Nanobody mutations against a LytTR family DNA-binding domain

The target is a LytTR family DNA-binding domain-containing protein from Spirosomataceae.

Target sequence: MQLLEQFKVKEEAQRTPAQKQTPAHSISVKSGERILFIPLTDISYFEAEDKYVFLNTTDGKQYLTNYTITNLEEKLPDNFVRVSRSSIVNSHLIKELQKYFNGKYLVVMRDSKITKIETGSTYGDNLKRLMEI

Starting nanobody, numbered sequentially rather than by an antibody scheme: QVQLQESGGGLVQPGGSLRLSCAASGSGKNVDRRGWYRQAPGKQRELVAAIRKEGKTKYADSVKGRFTISRDNAKNTVYLQMNSLKPEDTAVYYCTALAEYTQIRYWGQGTQVTVSS

Modelled complex:
């Protein structure tokens, strides 16, 4: 009798941790009949093109998202830094900053494509944060 | 998985013409959005032209009236006809495809276009 009650408590405790909890540190992307959860550590940068925002992975894949740049800037942790009107970079994956014209920089990413992203002239405060890391 | 192969790049004199081709192969190669981007040394990659399955097109202002994008559904191939070429058109030209069902975007390896002045 006491054994059955111990089994019930043990069973409920095991079920609670196994609930449908999505990882706190991922971005979801719809792909066909699936929802993919892309870990933030696999994301090199986001880039807007017209009304669309693309997620770019470290291995060079590019996914269309349902987010805006503004939504992503609010949603993402602080290591994701907006460097232009159209681009948010993962500062943990910056290989180098190259000096460019008139206070601009090229952000060189540590991804399979060695992506270079030009900074916007009005994003200087965000660039200072990258350099103080 | 979609694979894209560009061809038709080369050296051309100012005022000349080139036709770029981008063949798609692999599963899911019938994608809605196809396009061309270019990247000149020291510059960002920029849109040149895009075409949708229904035939709607978009062009960068710098190429309007000179460049024409088209598609051949039977060959799964997209073309960029480039007329009245200028030295400023010198760049590596990349084709792209967006697989609408998987929302994955693919890129070709690029083809060099050089317009010598």
């Amino acid at each position: 009798m006491q054994l059955l009650e111990q089994f019930k408590v043990k069973e409920e405790a095991q079920r609670t941790p196994a609930q449908k909890q999505t990882p706190a540190h991922s971005i979801s992307v719809k792909s066909g009949e699936r929802i993919l959860f892309i870990p933030l550590t696999d994301i090199s940068y986001f880039e807007a093109e017209d009304k669309y925002v693309f997620l770019n992975t470290t291995d060079g894949k590019q996914y269309l998202t349902n987010y805006t740049i503004t939504n992503l800037e609010e949603k993402l942790p602080d290591n994701f830094v907006r460097v232009s009107r159209s681009s948010i970079v993962n500062s943990h994956l910056i290989k180098e900053l190259q000096k460019y014209f008139n206070g601009k920089y090229l952000v060189v990413m540590r991804d399979s494509k060695i992506t270079k992203i030009e900074t916007g002239s009005t994003y200087g405060d965000n660039l200072k944060r990258l350099m103080e890391i | 998985q979609v694979q894209l192969q560009e061809s038709g790049g080369g050296l051309v004199q100012p005022g000349g013409s080139l036709r770029l081709s981008c063949a798609a192969s692999g599963s899911g190669k019938n994608v809605d959005r196809r396009g061309w981007y270019r990247q000149a040394p020291g510059k960002q990659r920029e849109l040149v032209a895009a075409i949708r399955k229904e035939g709607k097109t978009k062009y960068a202002d710098s190429v309007k009236g000179r460049f024409t994008i088209s598609r051949d559904n039977a060959k799964n191939t997209v073309y960029l006809q480039m007329n009245s070429l200028k030295p400023e058109d010198t760049a590596v030209y990349y084709c792209t495809a967006l697989a609408e069902y998987t929302q994955i975007r693919y890129w070709g390896q690029g083809t060099q276009v050089t317009v010598s002045s």

All structures and effects on binding described here are computed predictions, not laboratory measurements.

1. Problem: Does the R33W/R105S variant hold on to the target more tightly? Solution: Seemingly not; its predicted grip loosens, and it cannot be placed with confidence. In the starting binder, R33 in CDR1 rests against target Y52. R105 in CDR3 forms a salt bridge with target E49, lies against F54 and Q62, and hydrogen-bonds to Q62. Both mutations remove a positive charge, but their effects cannot be separated here.

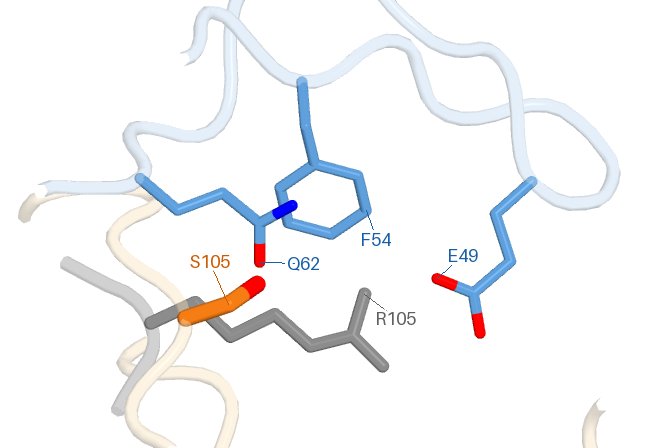
R105S laid onto the earlier pose near target E49, F54 and Q62, with the old side chain gray, the new one orange and target residues blue. The close-ups each come from a single predicted structure, whose polar contacts are dashed; some don't hold up in repeat predictions, and the text doesn't count them.

2. Problem: How would R105S alone change the binder's engagement with the target? Solution: It weakens predicted engagement, again leaving the pose uncertain. Serine is uncharged and short, so it probably cannot replace arginine's pairing with target E49 or its contact with F54.

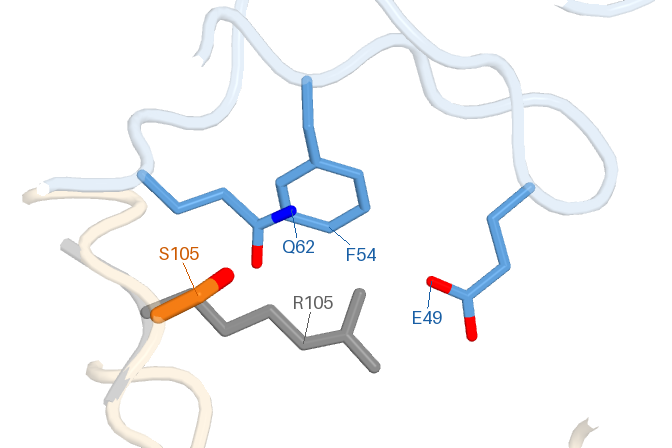
R105S laid onto the earlier pose near target E49, F54 and Q62.

3. Problem: If L98V were the only difference from the running best, would binding remain the same? Solution: No, it is predicted to decrease, with no reliable pose. The binder's L98, in CDR3, makes a hydrophobic contact with target L64. Valine is also hydrophobic but may be too short to reach.

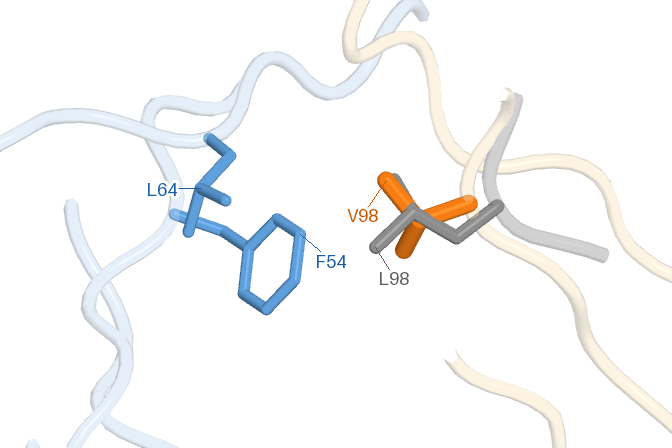
L98V with target F54 and L64.

4. Problem: Is complex formation favoured or disfavoured by L98F? Solution: Disfavoured in the prediction, which settles on no dependable arrangement. A rigid ring may fit poorly against target L64. Since smaller and larger replacements both lose, leucine's shape seems to matter.

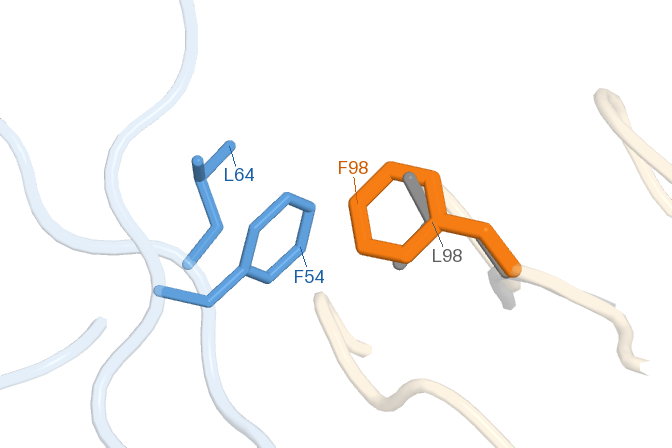
L98F with target F54 and L64.

5. Problem: What does R105A do to the strength of the complex? Solution: It is predicted to weaken it, and the binder's placement is doubtful. Alanine, like serine, could keep the backbone hydrogen bond to target Q62, so the starting binder appears to depend on arginine's side-chain contacts.

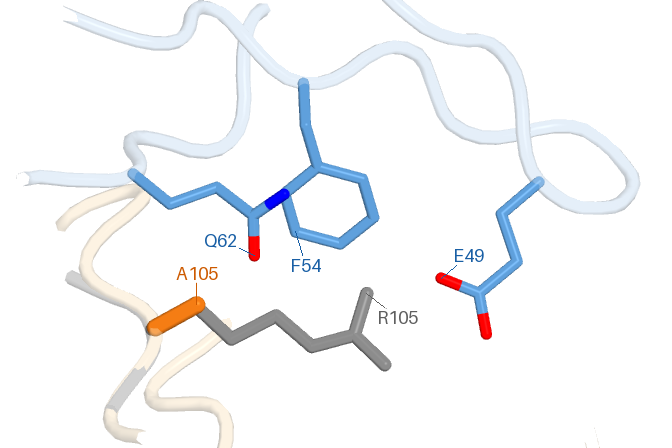
R105A laid onto the earlier pose near target E49, F54 and Q62.

6. Problem: Assume K58Y were introduced. Is binding predicted to drop? Solution: Yes, it is predicted to drop, and no trustworthy pose emerges. The binder's K58, in CDR2, forms a salt bridge with target D50, which neutral tyrosine cannot reproduce.

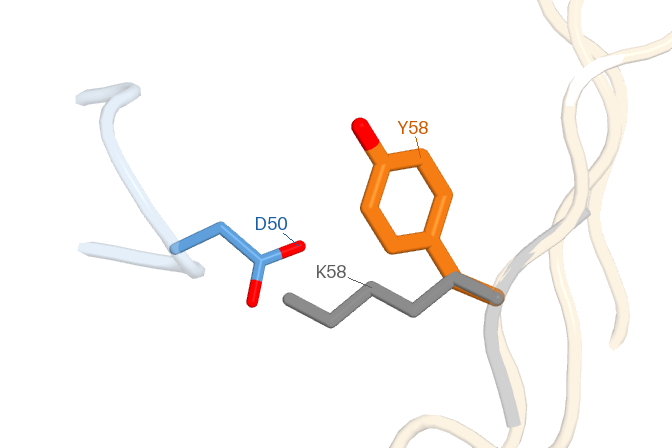
K58Y with target D50.

7. Problem: Does the R33K variant hold on more tightly? Solution: Seemingly not; its modelled grip loosens and its position is uncertain. Lysine keeps the charge but lacks arginine's flat guanidinium group, which may sit better against the ring of target Y52.

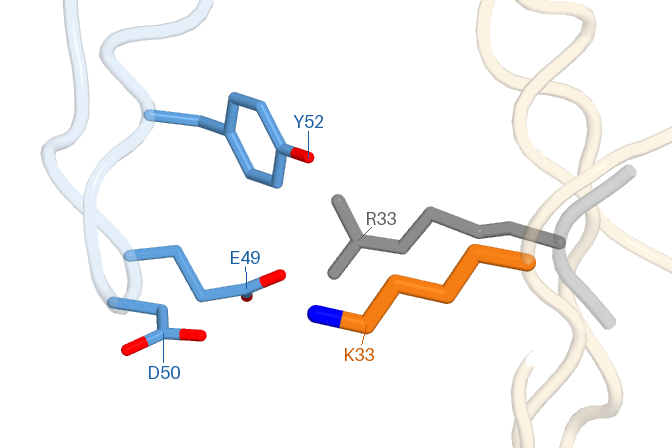
R33K with target E49, D50 and Y52.

8. Problem: How would K58L change engagement with the target? Solution: It weakens computed engagement, without a convincing pose. Like tyrosine, leucine offers target D50 no opposite charge, suggesting that the salt bridge helps anchor the starting binder.

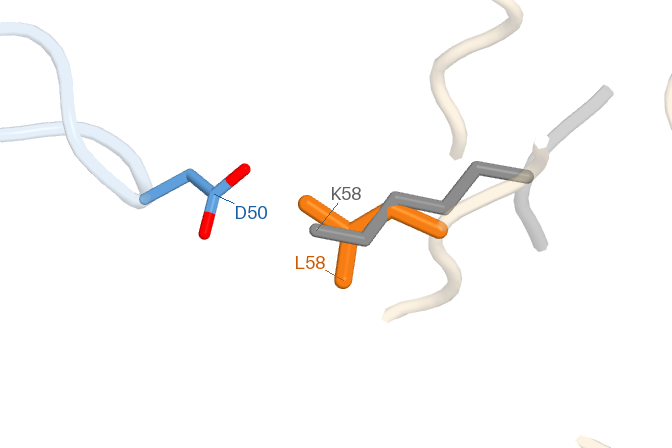
K58L with target D50.

9. Problem: If L98A/Y101V were the only difference from the running best, would binding remain the same? Solution: No, it is expected to decrease, and the pose is unresolved. Alanine probably falls short of target L64. The binder's Y101, in CDR3, lies against target G32 and shares a backbone hydrogen bond with it, a fit that valine might alter. Either mutation could be responsible.

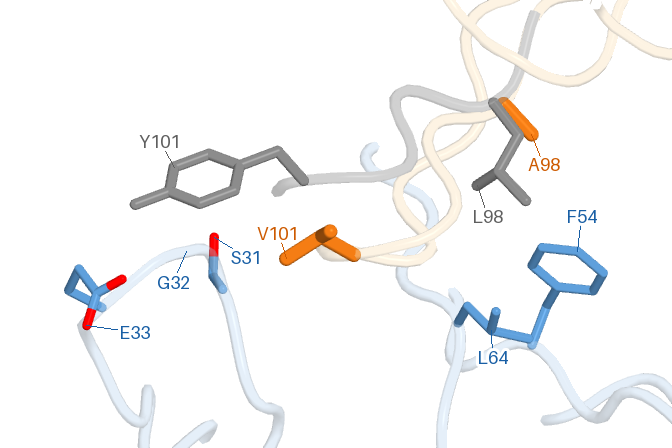
L98A/Y101V laid onto the earlier pose near target S31, G32, E33, F54 and L64.

10. Problem: Is complex formation favoured or disfavoured by Y101F/I104S? Solution: It is predicted to be disfavoured, with no assured placement. Phenylalanine keeps the ring that meets target G32 but drops the hydroxyl. Small, polar serine replaces the CDR3 isoleucine that leans on target Y63. Lost hydrophobic contact is a plausible cause, though neither mutation is isolated.

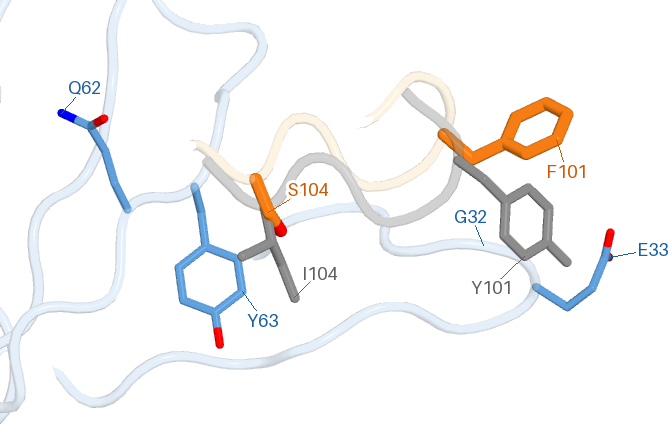
Y101F/I104S laid onto the earlier pose near target G32, E33, Q62 and Y63.

11. Problem: What does R52Y/Q103R do to the strength of the complex? Solution: It greatly strengthens the predicted complex. In CDR2, the binder's R52 only grazes target Y52, whereas the new tyrosine hydrogen-bonds to target D50. In CDR3, R103 retains glutamine's backbone pairing and contact with target L64. It also lies along target K30 and hydrogen-bonds to N66 and the backbones of L64 and T65, as suits a long side chain rich in donors. The mutations share the credit, and this design becomes the running best.

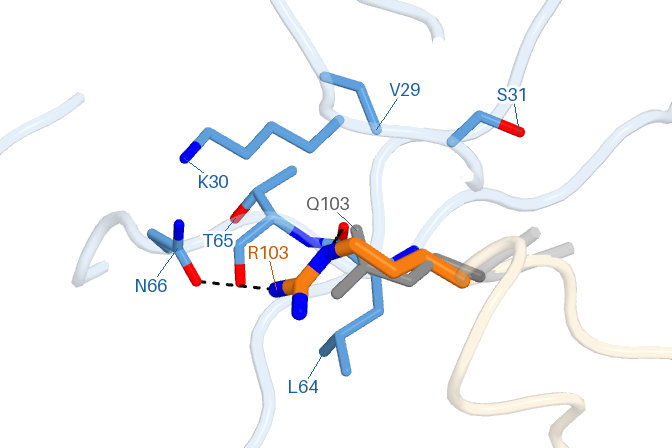
Q103R with target V29, K30, S31, L64, T65 and N66.

12. Problem: Assume D32L were introduced. Is binding predicted to drop? Solution: No, it is predicted to rise sharply. The binder's D32, in CDR1, has no lasting target contact, and leucine merely brushes target Y52 and L64. Elsewhere, binder R33 gains a salt bridge with target E49, framework Y37 settles against E49, and binder Y52 meets target K51. Removing a negative charge that faces an acidic target patch may help these neighbours seat. D32L is carried forward.

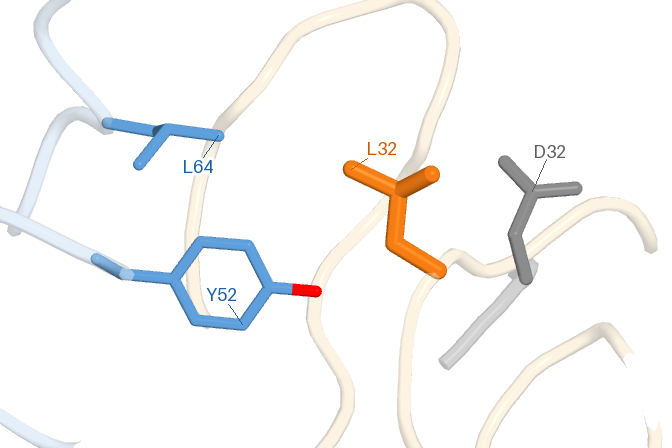
D32L with target Y52 and L64.

13. Problem: Does the R105N variant hold on more tightly? Solution: Seemingly yes; its predicted grip tightens. Asparagine gives up target E49 and F54 but keeps the backbone pairing and contact with Q62, adding a hydrogen bond there. Binder L47 now meets target E49. Binder Q44 trades a hydrogen bond to the target's K116 backbone for bonds to E47 and the E118 backbone, while binder Y101 loses one to the E33 backbone. With R33 now pairing with E49, R105 may be dispensable in a way it was not when serine and alanine were tried. R105N joins the running best.

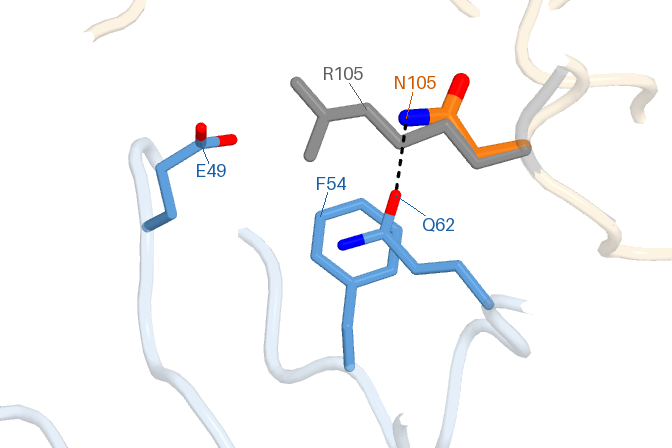
R105N with target E49, F54 and Q62.

14. Problem: How would Y101N change engagement with the target? Solution: It leaves predicted engagement about unchanged. Asparagine loses tyrosine's close fit against target G32 and E33 and its hydrogen bond to E33, while binder Q44 gains contact with target E118. The backbone bond to G32 survives and may matter more than the ring. Y101 stays.

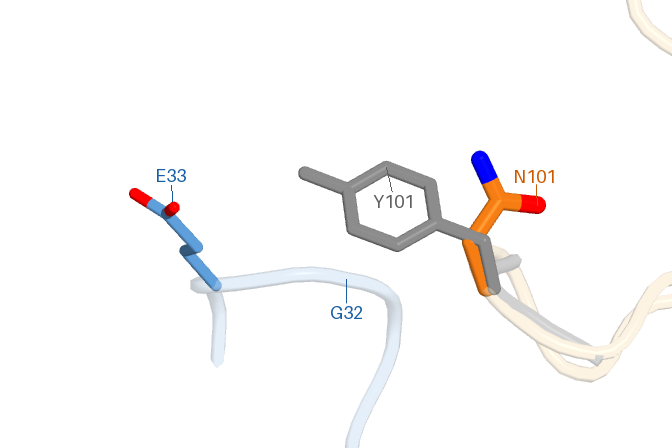
Y101N with target G32 and E33.

15. Problem: If R33H/T102V were the only difference from the running best, would binding remain the same? Solution: No, it is predicted to fall steeply, and the binder adopts a different pose. R33 bridges to target E49 and D50 and rests on Y52; shorter, mostly neutral histidine makes no stable contact. CDR3's T102 has a backbone hydrogen bond with target S31, whereas valine ends up against target I27, Y67, N71, L72 and K75. Lost charge pairing may release the binder, or valine may favour the other surface. Neither mutation is kept.

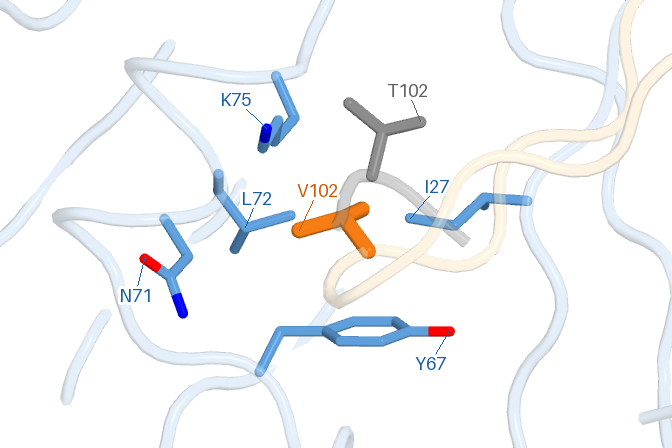
T102V with target I27, Y67, N71, L72 and K75, the old binder laid onto the new pose.

16. Problem: Is complex formation favoured or disfavoured by Y52V/R103F? Solution: Disfavoured, according to the prediction. Valine at binder position 52 loses target D50 and K51 and only skims target Y52. F103 keeps the backbone pairing and contact with target L64, but loses K30 and arginine's other hydrogen bonds, including that to N66. Binder R33 also loses its bridge to target D50. Gains by binder Y101, N105 and W107 apparently do not compensate. Both mutations remove side-chain donors, so neither can be singled out, and the running best stands.

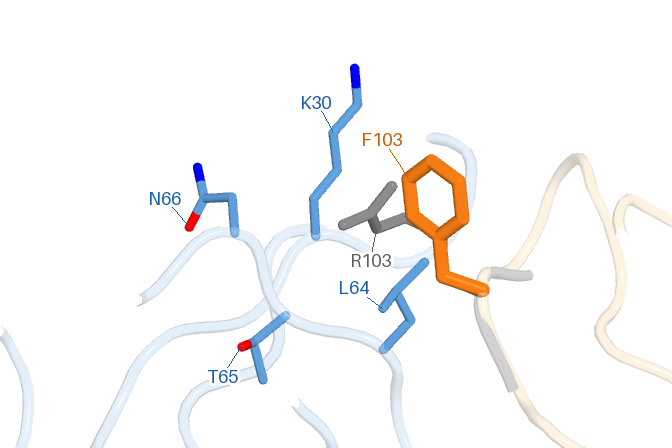
R103F with target K30, L64, T65 and N66.

17. Problem: What does K58A do to the strength of the complex? Solution: Nothing notable in the prediction, although the salt bridge to target D50 disappears. Binder R33 and Y52 also engage D50 in the running best, which may explain why losing lysine costs less than it did in the starting binder. Alanine's small size could also matter. K58 stays.

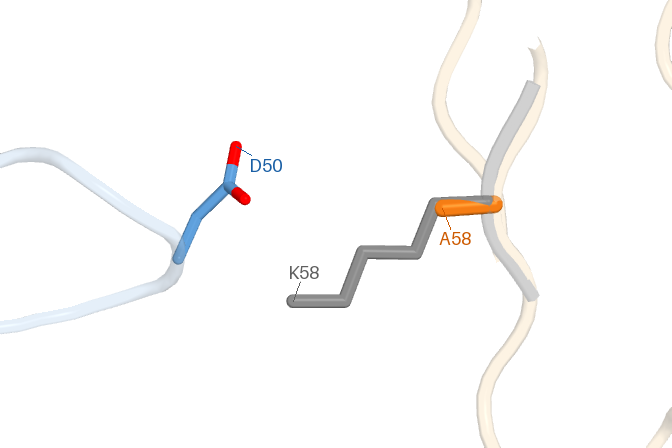
K58A with target D50.

The best design overall carries D32L/R52Y/Q103R/R105N. It is predicted to bind far better than the start, with a confidently modelled interface.

Final sequence: QVQLQESGGGLVQPGGSLRLSCAASGSGKNVLRRGWYRQAPGKQRELVAAIYKEGKTKYADSVKGRFTISRDNAKNTVYLQMNSLKPEDTAVYYCTALAEYTRINYWGQGTQVTVSS

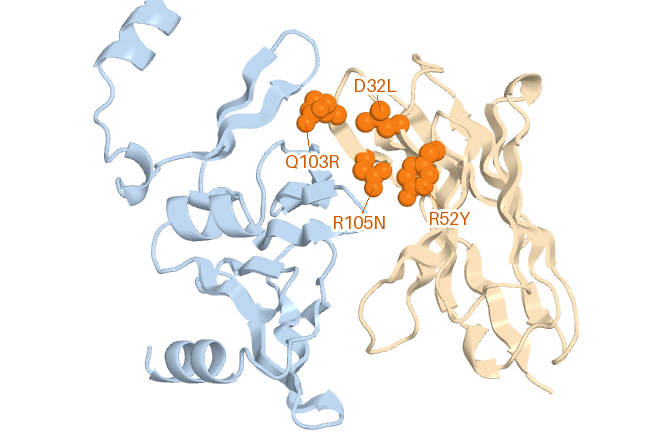
The final complex, with the target pale blue, the binder pale orange and side chains that differ from the start as orange spheres.

Against the target's acidic E49 and D50, the predictions favour arginine at binder position 33, supported by tyrosines at 37 and 52, with leucine rather than aspartate at 32. K58 adds a salt bridge that seems optional once these are in place.

Along the target's Q62 to L64 strand, they favour CDR3 backbone pairing through positions 103 and 105. A long hydrogen-bond donor such as R103 reaches target K30 and N66, while asparagine at 105 suits Q62 in the improved binder. Binder L98 covers target Y52, F54 and L64, and I104 meets Y63. At 101, the backbone bond to target G32 appears more important than the ring. Framework Q44, R45 and W107 add hydrogen bonds to target E47, Y45 and Q62, respectively.

The predictions argue against replacing R33, resizing L98, swapping the donors at 52 and 103 together for hydrophobic residues, or removing the charge at 58 or 105 before other residues support the acidic patch.